Mutating a minibinder against UPF0102 protein DCF84_02095

A tryptophan offers its broad ring from a helix beside a run of strand residues. This is our site on the target, UPF0102 protein DCF84_02095 from Bacteroidota, and facing it is a 93-residue minibinder. Every structure and outcome here is computed, with no binding ever measured.

The target: MKHKLGIIGERWAQLYLRQVGIMPIDQNVRYHGSEIDIIGLEKDCLVFIEVKTRRSHRYGWPESAVDSRKQAHMVQVARFYCDDMQWSSPTRFDVIALSLSGHMLSIYHIRDAFYPNLN

The starting binder: MEERYERLLDGLIANGWTPLSPEEAAEEDLPLEILAAFEPGPDDFIFWTVLLDKEGRLAALARVEKPDGPKVYYADPDEKSELPKELFEEAEE

Predicted complex (target, then binder):
Amino acid sequence: MKHKLGIIGERWAQLYLRQVGIMPIDQNVRYHGSEIDIIGLEKDCLVFIEVKTRRSHRYGWPESAVDSRKQAHMVQVARFYCDDMQWSSPTRFDVIALSLSGHMLSIYHIRDAFYPNLN
Amino acid sequence: MEERYERLLDGLIANGWTPLSPEEAAEEDLPLEILAAFEPGPDDFIFWTVLLDKEGRLAALARVEKPDGPKVYYADPDEKSELPKELFEEAEE
């Protein structure tokens, strides 16, 4: 179930991704109860993206860590997605951390947030 | 928060710009041209505030933390807002 804050964060993440050359091609992809928020394409690389959105009282680096259970869940969905597309090119896992504070939106993009073996 | 960004934001508000929360801004049909004006790159940390100008048109003020130092940008898609020149001429650092 998606919170209103999460919907806002994913909208901003998709706008940001387009500007940095990562075209969103799928969202909210589910497999066996697990989900990947956004799947993007950067040239010939599939990018599996976790979006973390928080309200904050002040400026600061948004929290960006993905725990090992969430990593395993994302890998499961990514394997399914790659198999379904018969994808054999590079993949990676990114995090987009957003923080909302008053009138301010902060974005921090972590490329290659973790390195699972999909093969 | 950087002093230049805050000074520009306060000056825009004092001159009739209205800041929006990220929730309010997300309900607008925000044009990609505003985001493109900030030249976001990999590993950049970005702060921005969406505003309405005096005619109610969307604009944004942004601060981008780049490897060679912070940059502050103002963008509106019409490029027709009459900016208070004094704010921007004094703000160069």

At the start, the binder's first strand pairs with target L105 and I107, while its second and third helices lie near target W12 and Q19. We compare each mutant with the reference, the best design so far, and carry mutations forward only when they improve on it.

1. Take V to G at position 50, in the binder's first strand, where valine grazes target W12. Does that hurt or help predicted binding? Neither. Glycine brushes target H103, and binder A26 now meets the tryptophan. The valine apparently contributes little in this setting.

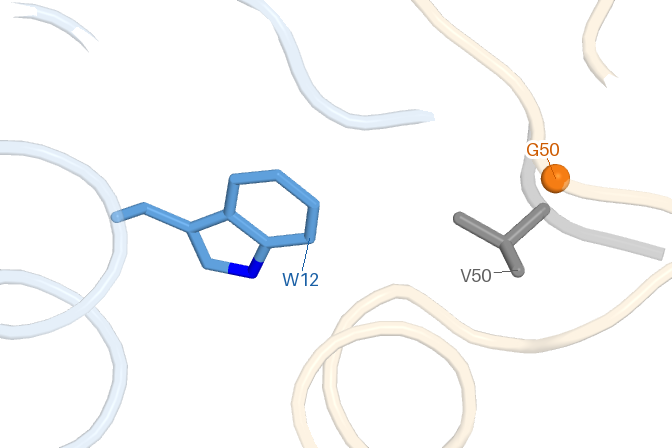
V to G at position 50 near target W12, with the old side chain gray, the new one orange and target residues blue. Each close-up shows one of several predicted models, with close polar atoms joined by dashes; some don't hold up in repeat predictions, and the text doesn't count them.

2. Binder L30, in a loop, rests on target W12. Is the mutant with L to Y at position 30 a poorer binder than the reference? No, it is predicted to be equivalent. Tyrosine finds no lasting contact and binder F47 leaves target Y59, but binder A26 and L32 reach target W12 and L15 respectively, which may compensate.

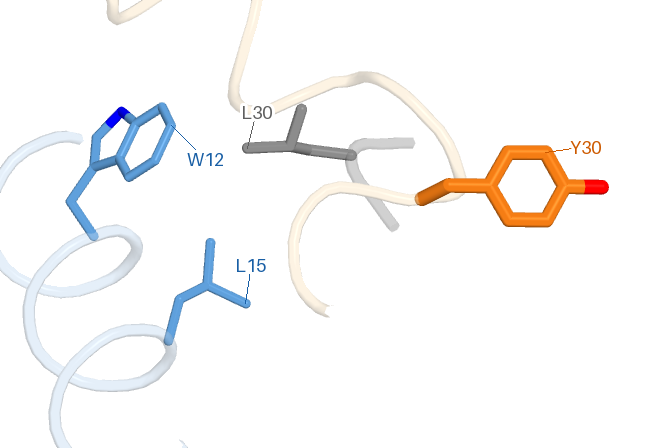
L to Y at position 30, with target W12 and L15.

3. Now combine N to Q at position 15, L to I at 20, G to S at 41 and F to D at 45. Binder N15 and G41 have no steady partners, L20 skims target H103, and F45 lies against target P62, S106, I107 and Y108. Has binding improved? No, predicted binding has declined. The mutant cannot be placed reliably. Swapping a well-packed ring for a charge is a plausible cause, though nothing isolates it.

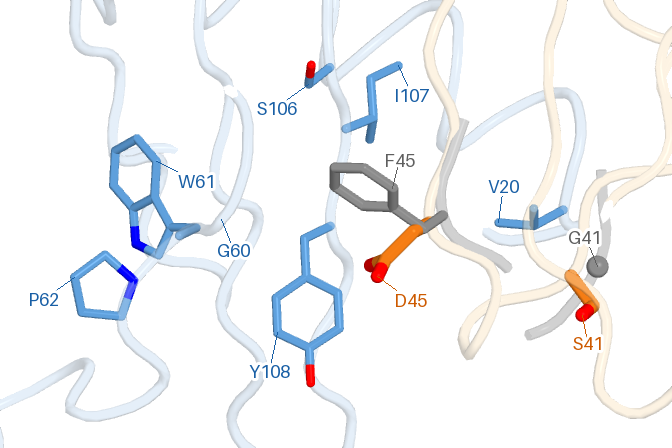
F to D at position 45 and G to S at 41, with target V20, P62, S106, I107 and Y108.

4. In the second helix, binder E23 touches target I8 and forms a salt bridge with target R55. Does E to D at position 23 outperform the reference? No, they are predicted to perform alike. Aspartate keeps both interactions, so the shorter acid seems to reach far enough.

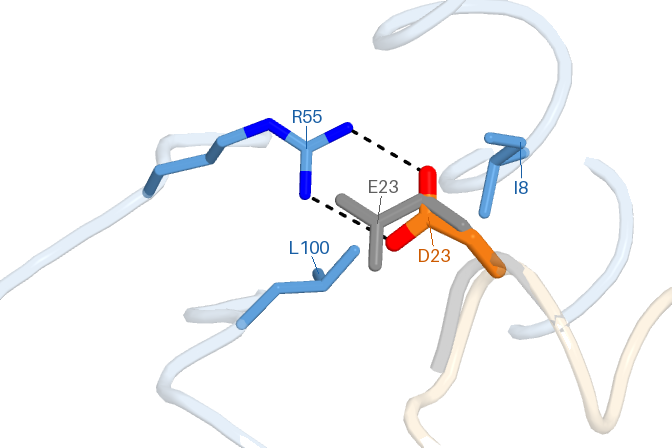
E to D at position 23, with target I8, R55 and L100.

5. Consider Y to F at position 5, A to P at 26, W to P at 48 and T to D at 49. Binder Y5 and T49 touch target M104 and H103 respectively, and the A26 backbone bonds to target R11. Binder W48 contacts target W12, L105 and I107, pairing backbones with L105. Do these mutations hurt or help? They hurt predicted binding badly. No dependable arrangement emerges. Proline lacks an amide hydrogen and could disrupt strand pairing, but the other mutations may share the blame.

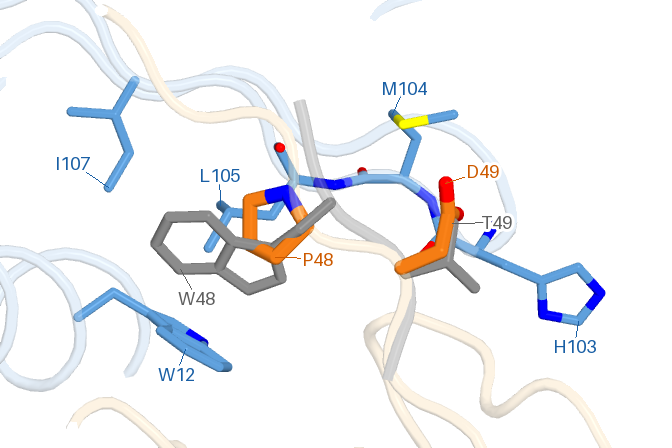
W to P at position 48 and T to D at 49, overlaid on the reference pose, with target W12, H103 and L105.

6. Suppose we make only W to I at position 48, removing the ring that meets target W12, L105 and I107. Is this a poorer binder? No, it is predicted to be better, and becomes the reference. Isoleucine keeps just the backbone hydrogen bond to target L105, while binder P22, E23 and L32 gain contacts with target M104, L100 and Q19 respectively. Perhaps a smaller, strand-favoring side chain lets the helices settle closer.

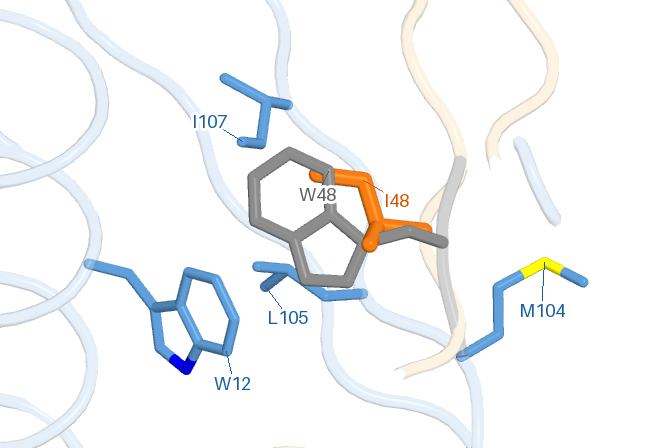
W to I at position 48, with target W12, L105 and I107.

7. Binder P22, in the second helix, nestles among target L100, H103, M104 and L105, its backbone hydrogen-bonded to target W12. Does P to I at position 22 improve binding? No, modelled binding declines. Isoleucine meets target L100, S101 and G102 instead, the bond to W12 disappears, and binder E23 loses its packing. The compact proline ring probably fits this hollow better.

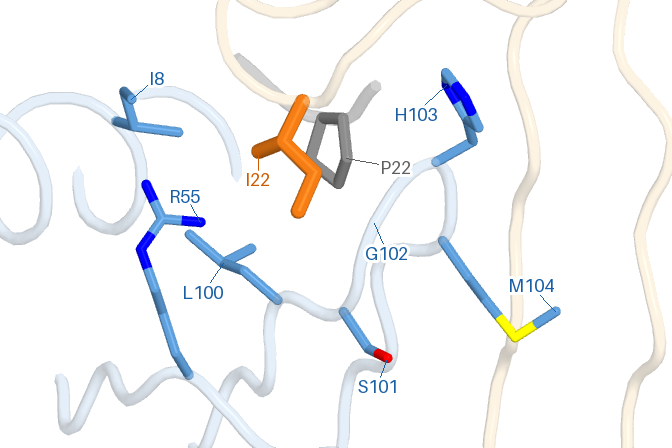
P to I at position 22, with target L100, S101, G102 and H103.

8. In the third helix, binder L32 leans on target R18 and makes a backbone hydrogen bond to target Q19. Does L to D at position 32 outperform the reference? Yes, it is predicted to, and we carry it forward. Aspartate retains the hydrogen bond and forms a salt bridge with R18. Matching the arginine's charge likely explains the gain.

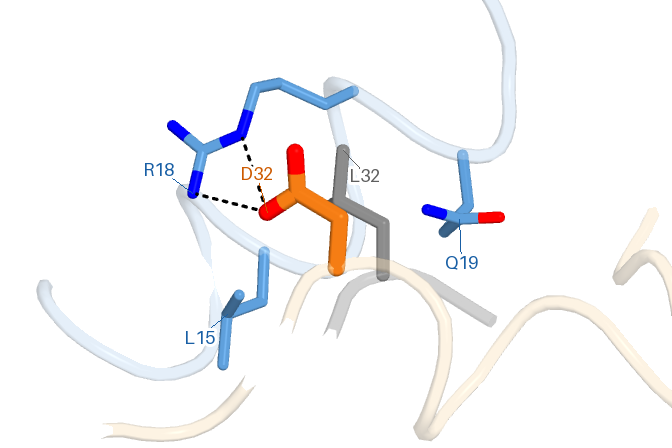
L to D at position 32, with target L15, R18 and Q19.

9. Back on the strand, binder F47 contacts target Y59, M104 and S106. Does F to Y at position 47 hurt or help? Neither, by prediction, so the reference stands. Tyrosine keeps M104 and S106 but loses Y59, suggesting that this last contact is dispensable here.

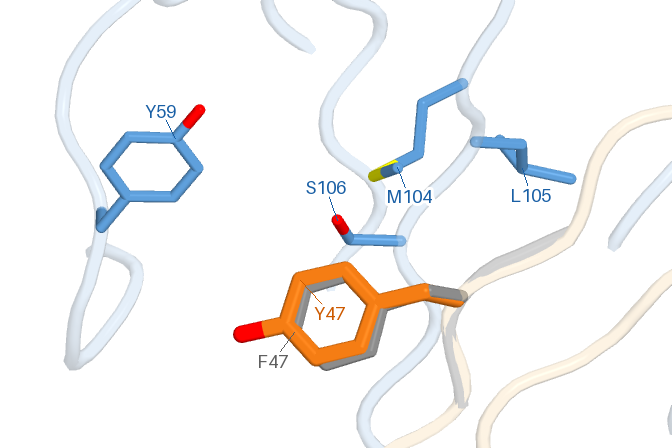
F to Y at position 47, with target Y59, M104 and S106.

10. Try E to Y at position 23, D to Y at 32, D to F at 44 and I to Y at 46. The first two acids pair with target R55 and R18, binder D44 grazes target I107 and Y108, and binder I46 touches target Y16 while bonding to I107. Is this a poorer binder? Yes, it is predicted to be far poorer. Its placement is uncertain. Losing the salt-bridging acids may matter, as may the added bulk.

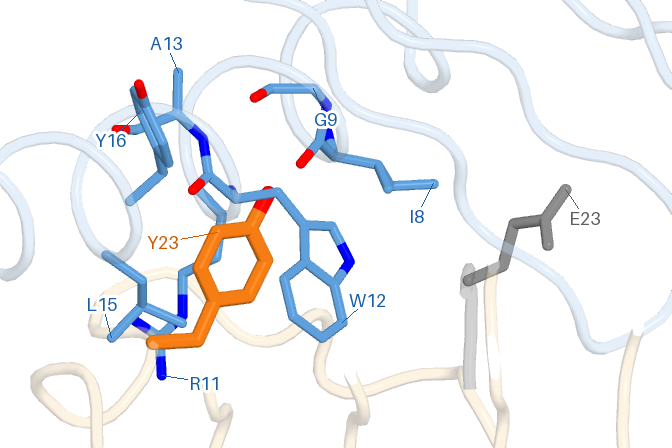
E to Y at position 23, overlaid on the reference pose, with target I8, R11 and W12.

11. Next come P to R at position 22, A to V at 36, F to H at 47 and V to I at 50. The proline fills its hollow by target L100, the alanine brushes target Q19, the phenylalanine meets target Y59, M104 and S106, and the valine now rests on target W12. Has binding improved? No, predicted binding has fallen steeply. There is no trustworthy pose to inspect. Replacing the proline is suspect, given mutant 7, but we cannot separate the effects.

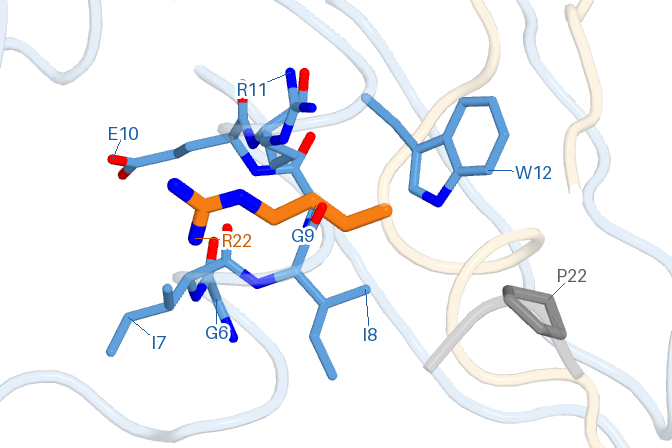
P to R at position 22, overlaid on the reference pose, with target I8, R11 and W12.

12. Binder P19, in a loop, sits against target H103. Does P to L at position 19 outperform the reference? No, their computed binding is alike. Leucine still meets H103, although contacts elsewhere lapse, including binder T49's hydrogen bond to that histidine's backbone. Either nonpolar side chain seems adequate.

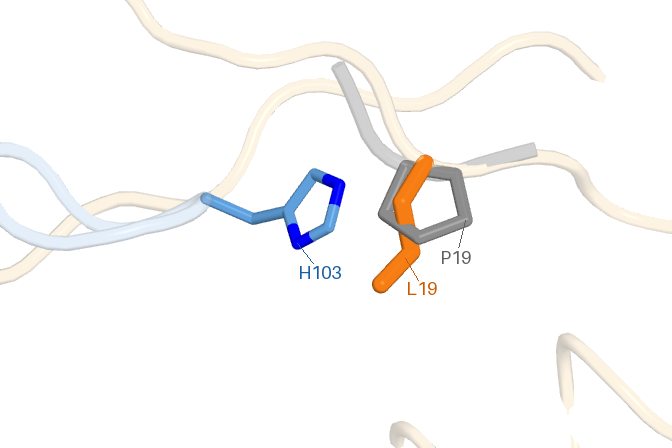
P to L at position 19, with target H103.

13. Return to binder P22, bonded to target W12 and surrounded by target L100, H103, M104 and L105. Does P to M at position 22 hurt or help? It hurts predicted binding greatly. Methionine touches all those residues and adds a backbone bond to target G102, yet the hydrogen bond to W12 is gone, and binder A25 leaves that ring. Exact fit may count for more than added contact.

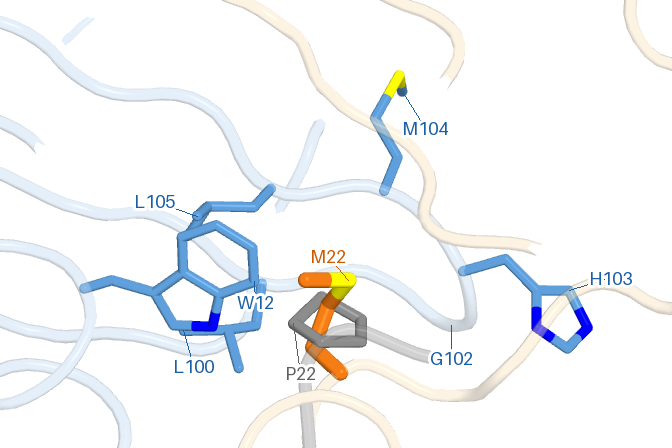
P to M at position 22, with target W12, L100, G102 and H103.

14. What about P to L at position 22, replacing the same proline in the same hollow: is that a poorer binder? Yes, far poorer in the prediction. Leucine keeps target L100, H103, M104 and L105. As with isoleucine and methionine, however, the hydrogen bond to target W12 vanishes and binder E23 leaves target L100. Proline may hold the backbone in the shape these interactions need.

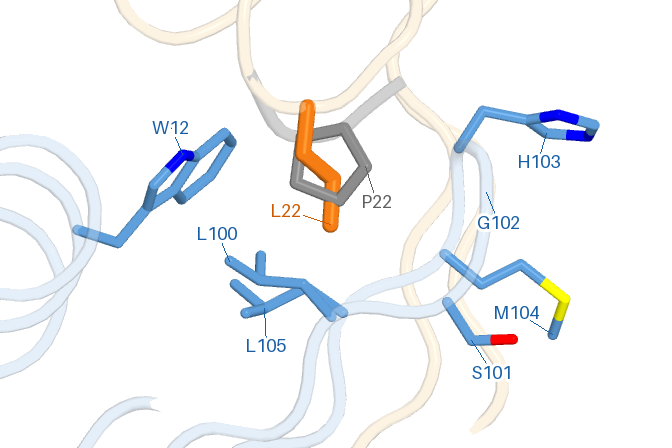
P to L at position 22, with target W12, L100, H103 and L105.

15. Combine D to N at position 29, D to G at 32, A to V at 36 and D to E at 44. Binder D29 has no steady partner, D32 engages target R18 and Q19, A36 skims target Q19, and D44 brushes target I107 and Y108. Has binding improved? No, modelled binding has dropped sharply. The binder's position is unresolved. Glycine forfeits the salt bridge and may loosen the third helix, though the valine could also contribute.

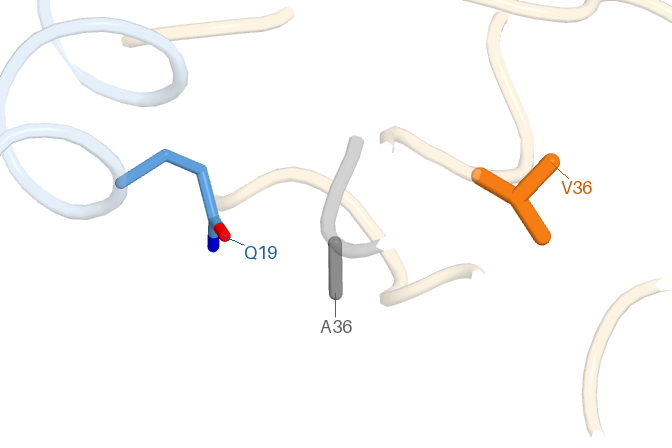
A to V at position 36, overlaid on the reference pose, with target Q19.

16. Now take L to I at position 35, G to R at 41, D to G at 43 and F to I at 47. The leucine meets target L15 and Q19, and the phenylalanine target Y59, M104 and S106. In the intervening loop, the glycine grazes target Y16, and the aspartate target Y108 and H109. Does this mutant outperform the reference? Yes, it is predicted to, and it takes over. Binder I35 adds target W12, G43 bonds backbone to backbone with target H109, R41 remains peripheral, and I47 keeps target Y59 and M104. Extra packing and longer backbone pairing could both help, but no single mutation can claim the credit.

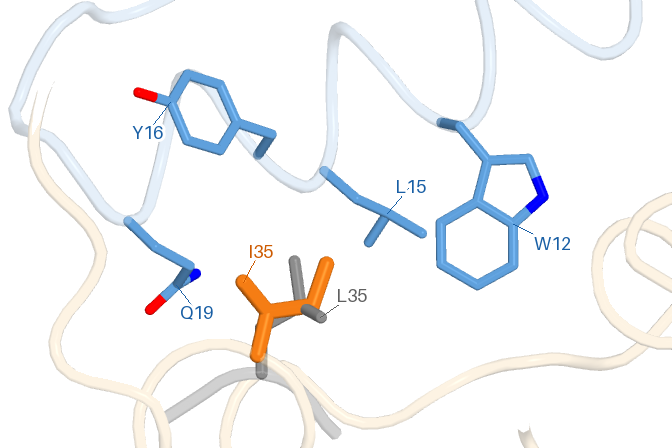
L to I at position 35, with target W12, L15, Y16 and Q19.

17. Binder A36, in the third helix, only brushes target Q19. Does A to L at position 36 hurt or help? It hurts predicted binding severely. No reliable complex emerges, so contacts cannot explain the loss. There may be room only for a small side chain, which would also fit both mutants carrying valine here.

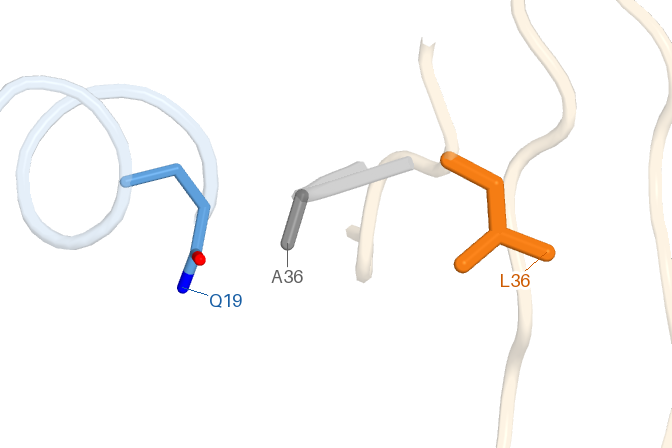
A to L at position 36, overlaid on the reference pose, with target Q19.

The best design is therefore mutant 16, predicted to bind far better than the start, with a confidently modelled interface. It carries L to D at position 32, L to I at 35, G to R at 41, D to G at 43, F to I at 47 and W to I at 48.

Its sequence: MEERYERLLDGLIANGWTPLSPEEAAEEDLPDEIIAAFEPRPGDFIIITVLLDKEGRLAALARVEKPDGPKVYYADPDEKSELPKELFEEAEE

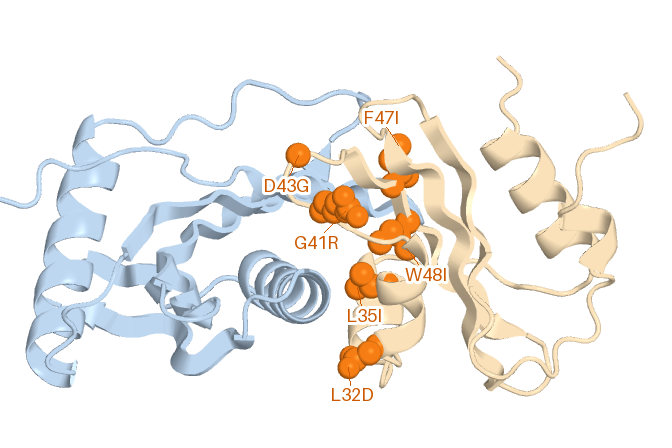
The final complex, with the target pale blue, the binder pale orange and side chains that differ from the start as orange spheres.

So what does this target want? The predictions favor backbone pairing from binder positions 43, 46 and 48 to target H109, I107 and L105, with binder T49 hydrogen-bonding to target H103. Along that strand, the favored design has a ring at 45 against target W61, S106 and Y108, and isoleucine rather than tryptophan at 48, while 47 accepts some variety. Nonpolar side chains at binder positions 25, 30, 35 and 50 surround target W12. The predictions also favor proline at 22 and acids at 23 and 32, facing target R55 and R18.

And what should we avoid? The clearest predicted penalties come from replacing the proline at 22 with larger hydrophobic residues and from putting leucine at 36. Proline or acids in the pairing strand, and removal of the salt-bridging acids, also look risky, though that evidence comes only from combined mutations.